# Side-chain substitutions in a minibinder against a bacterial chemoreceptor zinc-binding domain

Target sequence: MLHSEEIKNTIGAHGIWKQRLRRAIESGNGDFTVDKIKVDHQCDFGKWLHSLSSDEKNSPHWHNIQQLHAKFHIEAARLFELATQGKQQEALDAMLIGGDFARLSGQLTMAMVKWKSTIT

Starting binder sequence: SIADFIEEDFEEAANSPDRIEDFIDLATDIYDTLSDDDDDDDDDDDVEAKRLLRPLLRIARRIYRRLLRRRRRRR

The two are predicted to dock like this:
Amino acid sequence: MLHSEEIKNTIGAHGIWKQRLRRAIESGNGDFTVDKIKVDHQCDFGKWLHSLSSDEKNSPHWHNIQQLHAKFHIEAARLFELATQGKQQEALDAMLIGGDFARLSGQLTMAMVKWKSTIT
Amino acid sequence: SIADFIEEDFEEAANSPDRIEDFIDLATDIYDTLSDDDDDDDDDDDVEAKRLLRPLLRIARRIYRRLLRRRRRRR
């Protein structure tokens, strides 16, 4: 059964993951690879999202969030690839307000909060 | 609601100085997203969240700055 506490914890995991990515881009390396970043189900958010039951996965909220999460990871992978090519400043600039990374992150977070509000 | 989520997260973060920085980051992302979409399709929940976030972020940033000023810089 889906619990609102699970959604809250998962939103927090998304935030932590973003900080890890930022640090990796700033340092020019890390334990990340483009291939790992593209695989949306390897992070804690993605593991949770894909672990849900068939009934929970039939929710339009789930489908919207799954799409946003996948797009977010694709954009994150593009930014990390820039950093590995020595274009760290371009990647950091693309993470600023007005870029797709920030927009997808905020849309994902808001979609999760809205989903949480429907469960209790 | 978005506002209820923000209040709950702030209350948990306010009890932990390390968590207040995480709250500021998350809340800023939400606020920027809501502001970037303004005049598009704001509903009552979006408006309430925007109204809550502005003063709450100001308070959270002041708390964070005070904690930094009281602690020695390790750099």

The target was a bacterial chemoreceptor zinc-binding domain-containing protein, of which this sequence may be a single domain. The site was mostly helical. One stretch of the target contributed K8, I11, H14, G15, I16, K18, Q19, R22 and R23, and a second contributed A102, R103, S105, G106, Q107, T109, M110, V113 and K116, with I97 and G98 in a nearby loop.

The binder was a helical minibinder of 75 residues. Each round applied one or more substitutions to the current lead, the best design up to that point, and compared the result with it. All structures and effects on binding described here were computed from models of the complex, and none was measured.

## Binder helices 1 and 2

Round 1 combined I2V and F5M in helix 1 with L34E and D36L in helix 2, and was predicted to weaken binding. Neither the starting design nor the variant could be placed on the target with confidence, so there were no dependable contacts to compare. The loss could not be assigned to any one substitution.

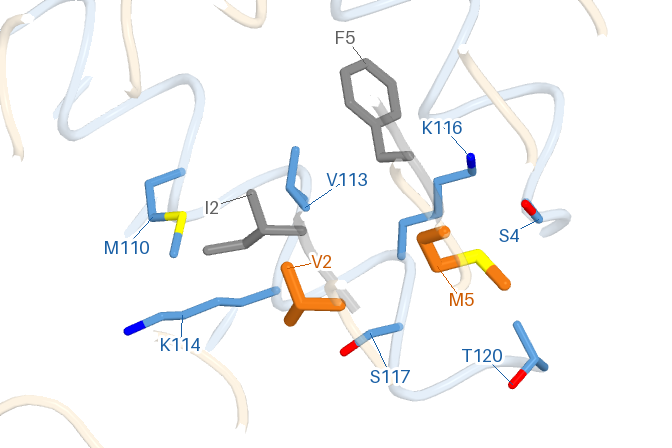
F5M and I2V near target M110, V113, K114 and K116, with old side chains in gray, new ones in orange and target residues in blue. The close-ups each come from a single predicted structure, whose polar contacts are dashed; the text goes by what most predictions agree on, which may be fewer bonds.

Round 2 tested F5H alone, and predicted affinity was lower. Histidine kept a ring at binder position 5 but made it smaller and more polar. Reduced hydrophobicity may have been the cost, although the binder's placement was still too uncertain to show this.

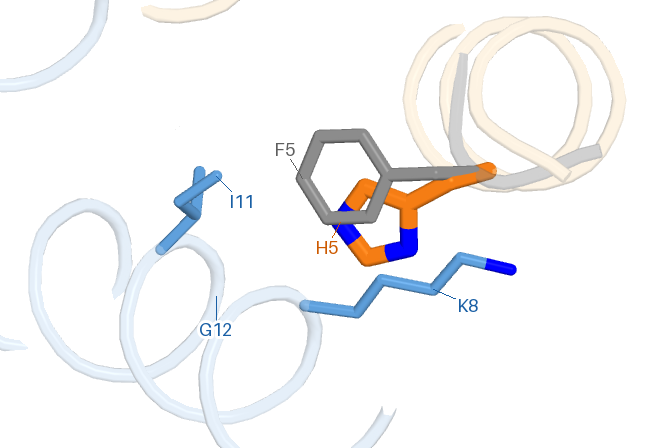
F5H near target K8, I11 and G12, with the old binder superimposed on the new pose.

In round 3, F5L, E12S, L26M and D32E together were predicted to weaken binding. The set removed an aromatic ring and a negative charge from helix 1 and lengthened two side chains in helix 2. No reliable binding mode emerged to explain the result.

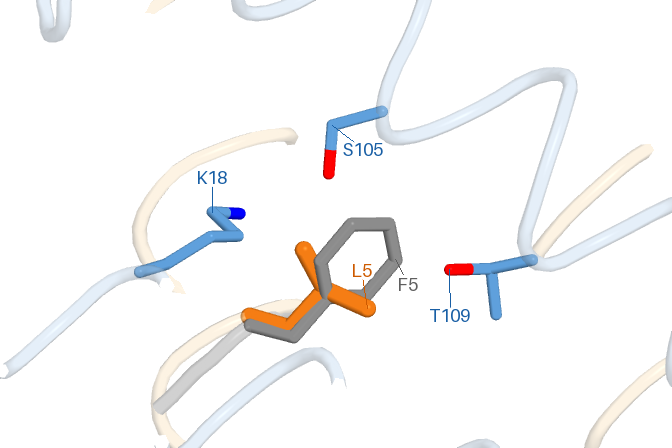
F5L near target K18, S105 and T109, with the old binder overlaid on the new pose.

Round 4 paired D29E with L34W and lowered predicted affinity. Both substitutions enlarged side chains in helix 2, one acidic and one hydrophobic. With the complex still poorly defined, it was unclear whether the added bulk was responsible.

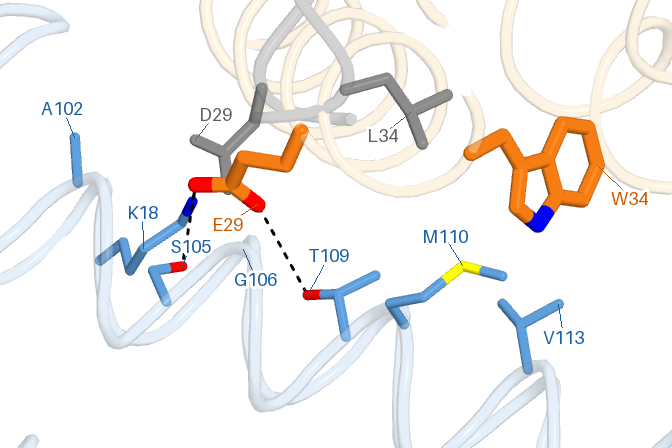
D29E and L34W near target K18, S105, G106, T109 and M110.

I30Q, in round 5, was predicted to weaken binding. It put a polar amide in place of a branched hydrocarbon in helix 2. This hinted that binder position 30 preferred a nonpolar residue, for either folding or binding, but there were no trustworthy contacts to confirm it.

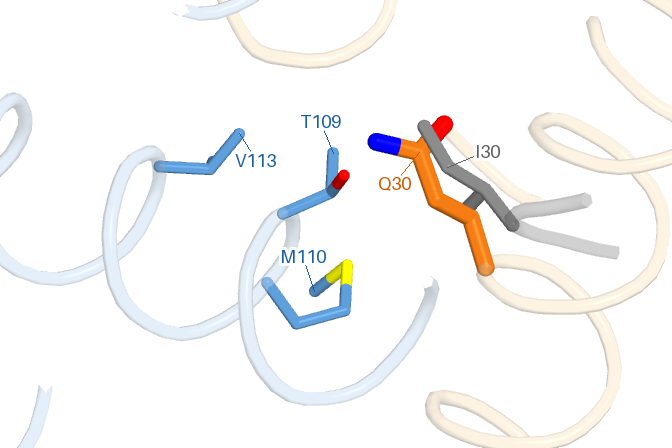
I30Q near target T109, M110 and V113.

Round 6 introduced D25N and L34F, which left predicted affinity about the same. One removed a charge and the other added a ring, and the binder still had no well-defined position on the target. The tie therefore said little about what either position needed. The starting design remained the current lead after all these rounds.

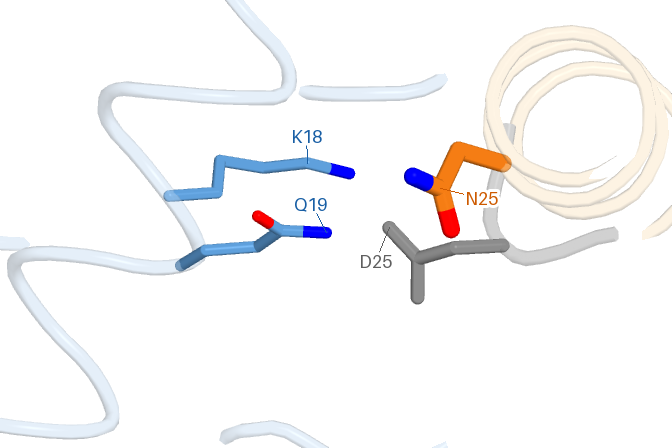
D25N near target K18 and Q19.

Round 7 combined F5Y with D22I, and predicted affinity was far higher. The model now placed the binder confidently. Binder Y5 lay against target I11 and V113, bridging the two helical stretches of the site, while binder I22 covered target G15 and I16.

Glycine has no side chain, so it leaves a shallow space on a helix that a hydrophobic group can cover without the cost of stripping water from a charge. This plausibly favored isoleucine over aspartate. The individual shares of the two substitutions were not resolved, and both were carried forward in the new lead.

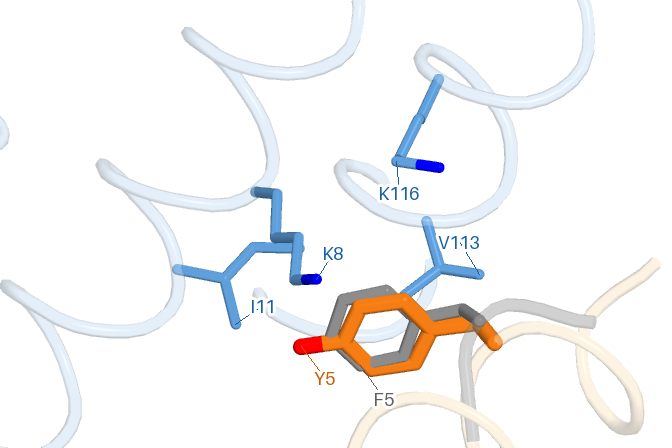
F5Y near target K8, I11, V113 and K116.

## Contacts along the target's helices

Round 8 made the substitution Y5D, which was predicted to weaken binding sharply. Binder D5 formed a salt bridge with target K116 but gave up the tyrosine's contacts with target I11 and V113. Farther away, binder T33 and L34 both lost contact with target M110. An exposed ion pair apparently could not replace a broad ring on a hydrophobic surface, and the distant losses suggested that Y5 had helped to seat helix 2 as well.

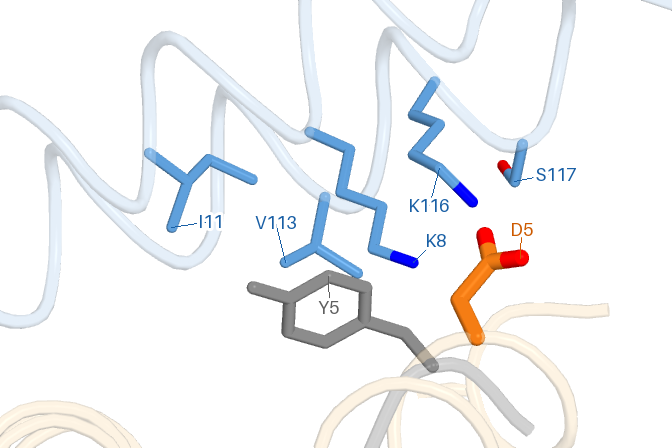
Y5D near target K8, I11, V113 and K116.

With D25Y in round 9, predicted affinity fell steeply. Binder D25 had formed salt bridges with target K18 and R22, which lie one helical turn apart and can share a carboxylate. The tyrosine only grazed target K18, and a new contact between binder D29 and target G106 did not make up the difference. In this binding mode, position 25 appeared to need a negative charge more than a large surface.

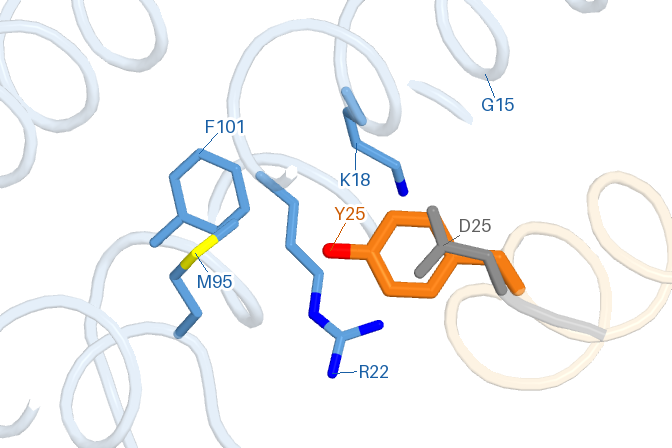
D25Y near target G15, K18, R22, M95 and F101.

Round 10 brought together I2E, I22V, L26D and D32N, and predicted affinity was much lower. In the current lead, binder I2 had rested on target M110, V113 and K114, binder I22 on target G15 and I16, binder L26 on target G15, and binder D32 on target I97. The variant could no longer be positioned reliably at all. Replacing two hydrophobic contact residues with acids and shortening a third was a likely cause, though this round could not separate their effects.

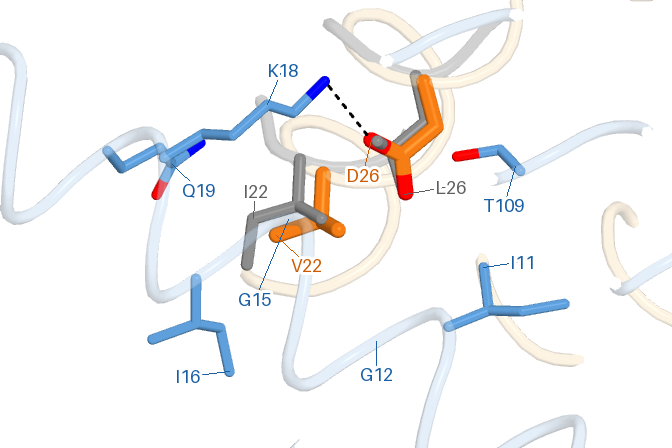
L26D and I22V near target I11, G15, I16, K18 and Q19.

In round 11, L26M and L34M were predicted to weaken binding substantially. Binder M26 touched target I11 and T109 instead of G15, whereas binder M34 kept the leucine's contact with target M110. Elsewhere, binder Y5 gained contacts with target K8 and K116, and binder T28 lost target I97. The longer, more flexible side chain at position 26 may have shifted helix 2, but a contribution from L34M could not be excluded.

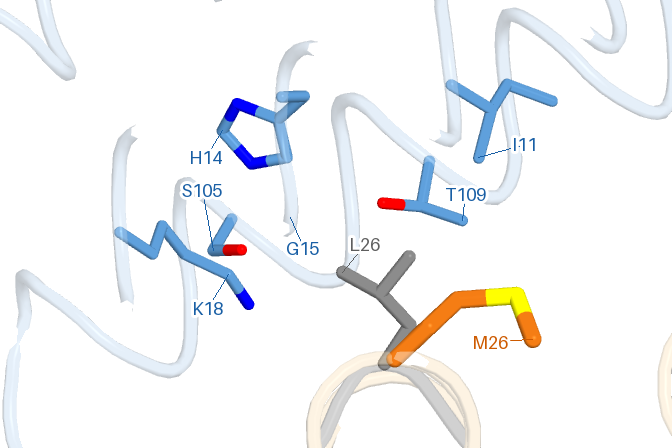
L26M near target I11, H14, G15 and T109.

Round 12 tested I30V, which was predicted to strengthen binding. Valine, one carbon smaller, touched the same target residues as isoleucine, T109 and M110, and binder Y5 gained a contact with target K116. A smaller side chain that remained nonpolar may have let the helices settle together more comfortably, although the contacts offered only a partial explanation. I30V was retained in the current lead.

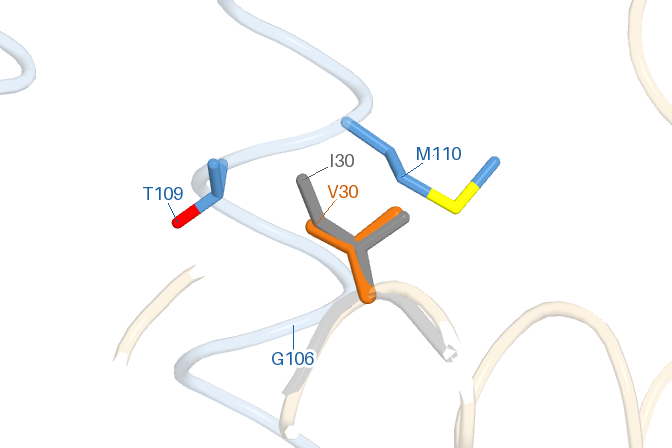
I30V near target G106, T109 and M110.

## Binder helix 3 and the contacts near target R23 and I97

E48R, in round 13, left predicted affinity essentially unchanged. Neither residue at this helix 3 position made a consistent contact with the target, which probably explained why reversing the charge mattered so little. The salt bridge between binder E8 and target K8 disappeared without an evident penalty, suggesting that it contributed little. The substitution was not kept.

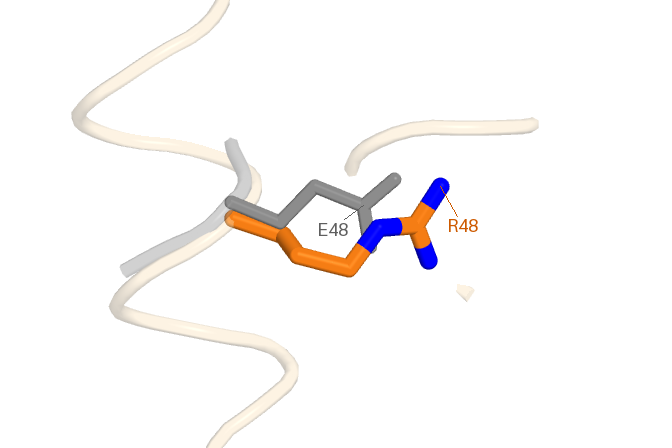
E48R, with no target residue close enough to be drawn.

Round 14 combined E21R and D32S, with no appreciable effect on predicted affinity. Binder E21 had formed a salt bridge with target R23. The arginine instead hydrogen-bonded to target Q19 and brought a like charge close to target R23, while binder S32 preserved the aspartate's contact with target I97. The new hydrogen bond may have offset the poorer charge pairing, or the two substitutions may have cancelled. The current lead was unchanged.

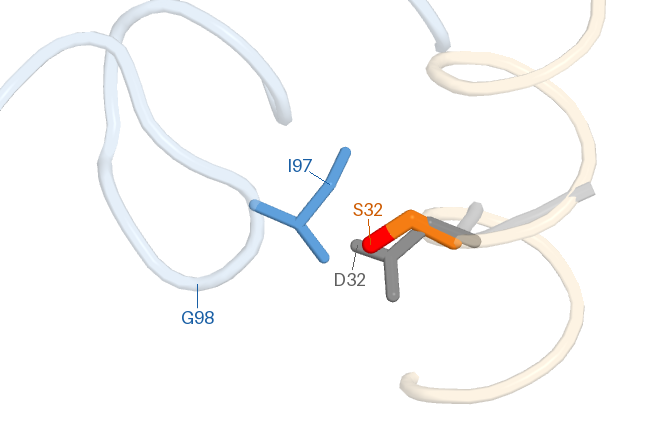
D32S near target I97 and G98.

## Binder helix 2 and its neighbors

Round 15 made the single substitution L26F, and predicted affinity dropped markedly. Where the leucine had sat over target G15, the ring reached target I11, T109 and V113. Binder I22 lost target G15 and gained Q19, binder Y5 lost target V113 and gained K8, and binder I2 lost target K114. Binder D29 also picked up target G106.

The phenylalanine seemed to crowd the space between the target's helices and displace neighboring binder residues. As with methionine, reaching more of the target from position 26 did not translate into a better predicted fit.

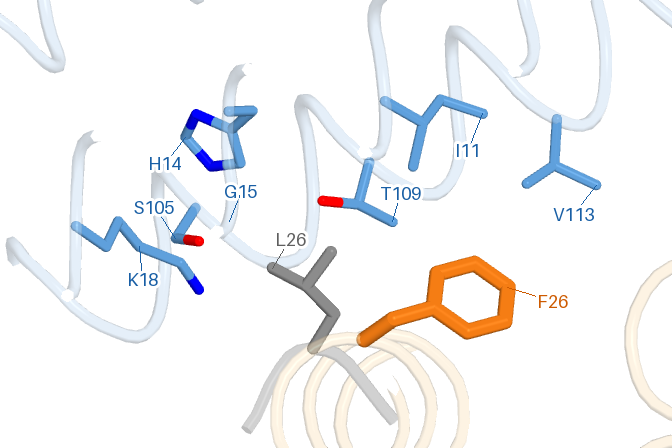
L26F near target I11, G15, T109 and V113.

In round 16, I2L, T33V, D46E and V47A together raised predicted affinity. Binder V33 kept the threonine's contacts with target G106, Q107 and M110 and added target R103. Binder L2 stayed on target V113 but no longer touched K114. In helix 3, D46E exchanged a salt bridge with target K114 for a marginal contact with target M110, and position 47 had no persistent target contact before or after.

Valine resembles threonine in shape but has a methyl group in place of the hydroxyl, which should suit a surface formed by glycine and methionine. T33V was thus a plausible contributor, but it was not tested alone. All four substitutions passed into the current lead.

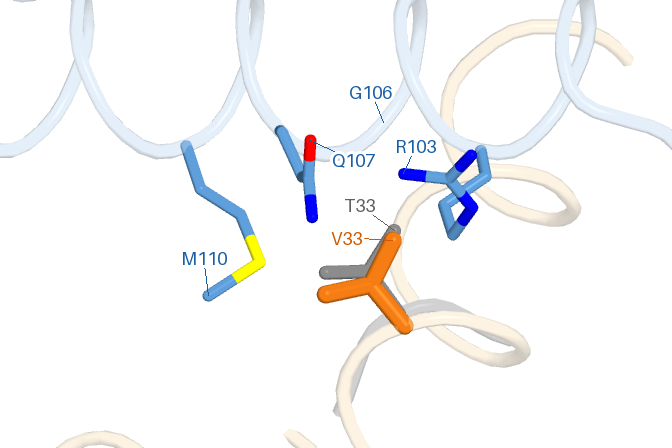
T33V near target R103, G106, Q107 and M110.

Round 17 tested T28S, and predicted affinity stayed about level. Removing the threonine's methyl group reduced the binder's contact with target I97 to a light touch. That loop contact appeared to add little, and T28 was left in place.

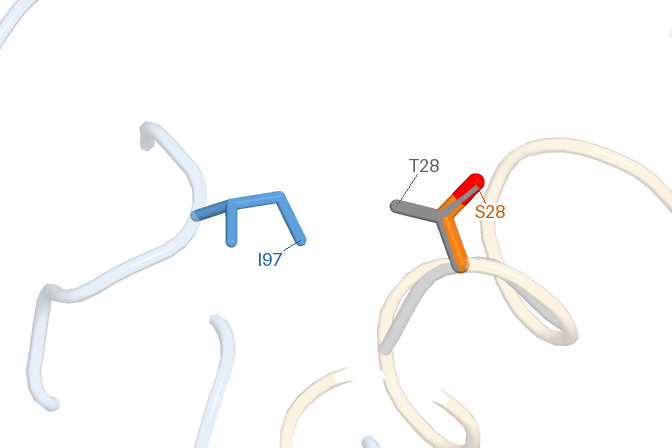
T28S near target I97.

Round 18 paired D25S with L26D and was predicted to weaken binding severely. Binder D25 had made salt bridges with target K18 and R22 and a hydrogen bond with target Q19, whereas the serine only brushed K18. Binder D26 formed its own salt bridge with target K18 but lost the leucine's contact with target G15. Moving the acid one position along the helix thus appeared to sacrifice both a polar network and a hydrophobic contact.

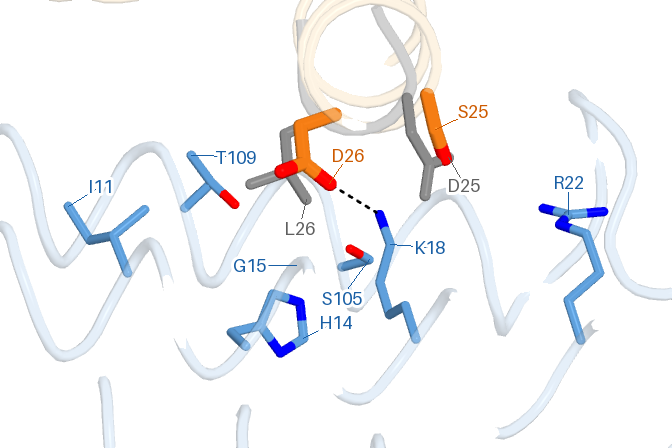
L26D and D25S near target G15, K18, R22 and T109.

Round 19 applied L26D alone, and predicted affinity was far lower. Binder D26 again traded contact with target G15 for a salt bridge with target K18. Binder I22 gained target Q19, and binder Y5 lost target K116. Because binder D25 was still present, L26D was sufficient for a large predicted loss, and the separate cost of D25S remained unknown. A charged group was probably a poor replacement for the leucine's nonpolar cover over target G15.

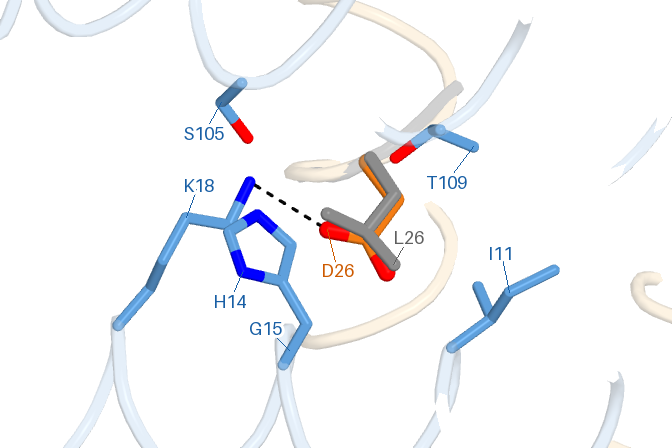
L26D near target I11, H14, G15, K18 and T109.

## The assembled interface

The best design overall was the lead from round 16, carrying I2L, F5Y, D22I, I30V, T33V, D46E and V47A. Its interface was modelled with confidence, and its predicted affinity was far higher than that of the starting design.

Final binder sequence: SLADYIEEDFEEAANSPDRIEIFIDLATDVYDVLSDDDDDDDDDDEAEAKRLLRPLLRIARRIYRRLLRRRRRRR

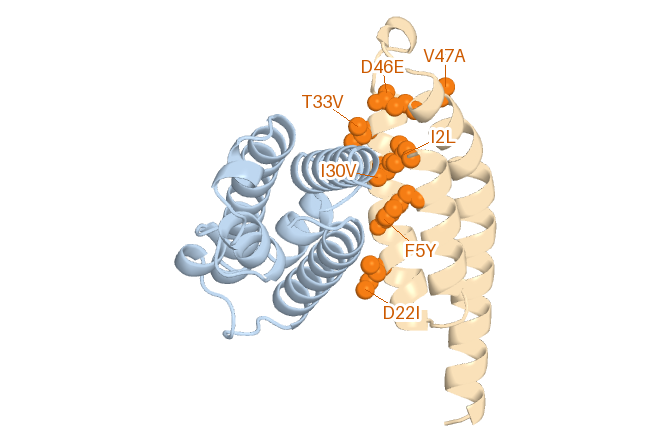
The whole final complex, with the target in pale blue, the binder in pale orange and side chains that differ from the start as orange spheres.

The predictions favored a nonpolar strip running across both helical stretches of the target. On binder helix 1, this meant tyrosine at position 5 against target I11, V113 and K116, accompanied by leucine at position 2 on target V113. On helix 2, it meant isoleucine at position 22 over target G15 and I16, and leucine at position 26 over target G15. The strip continued with compact valines at binder positions 30 and 33 around target G106, T109 and M110, and with binder L34 on target M110. Single substitutions supported the choices at positions 5, 26 and 30, while positions 2, 22, 33 and 34 were only changed in combination.

Beside this strip, the predictions favored an acid at binder position 25, facing target K18, Q19 and R22. Binder D29 also paired with target K18 and hydrogen-bonded to target S105, and binder E8 and E12 paired with target K8, although the importance of these contacts was less well established. Binder positions 21, 28, 32 and 48 tolerated the changes made to them in the current lead of the time.

The changes to avoid, according to the predictions, were an aromatic ring in place of the acid at binder position 25, a side chain bulkier than leucine at position 26, and an acid at position 5 or 26. At both of those hydrophobic positions, predicted affinity fell sharply even though the acid gained a salt bridge with a target lysine.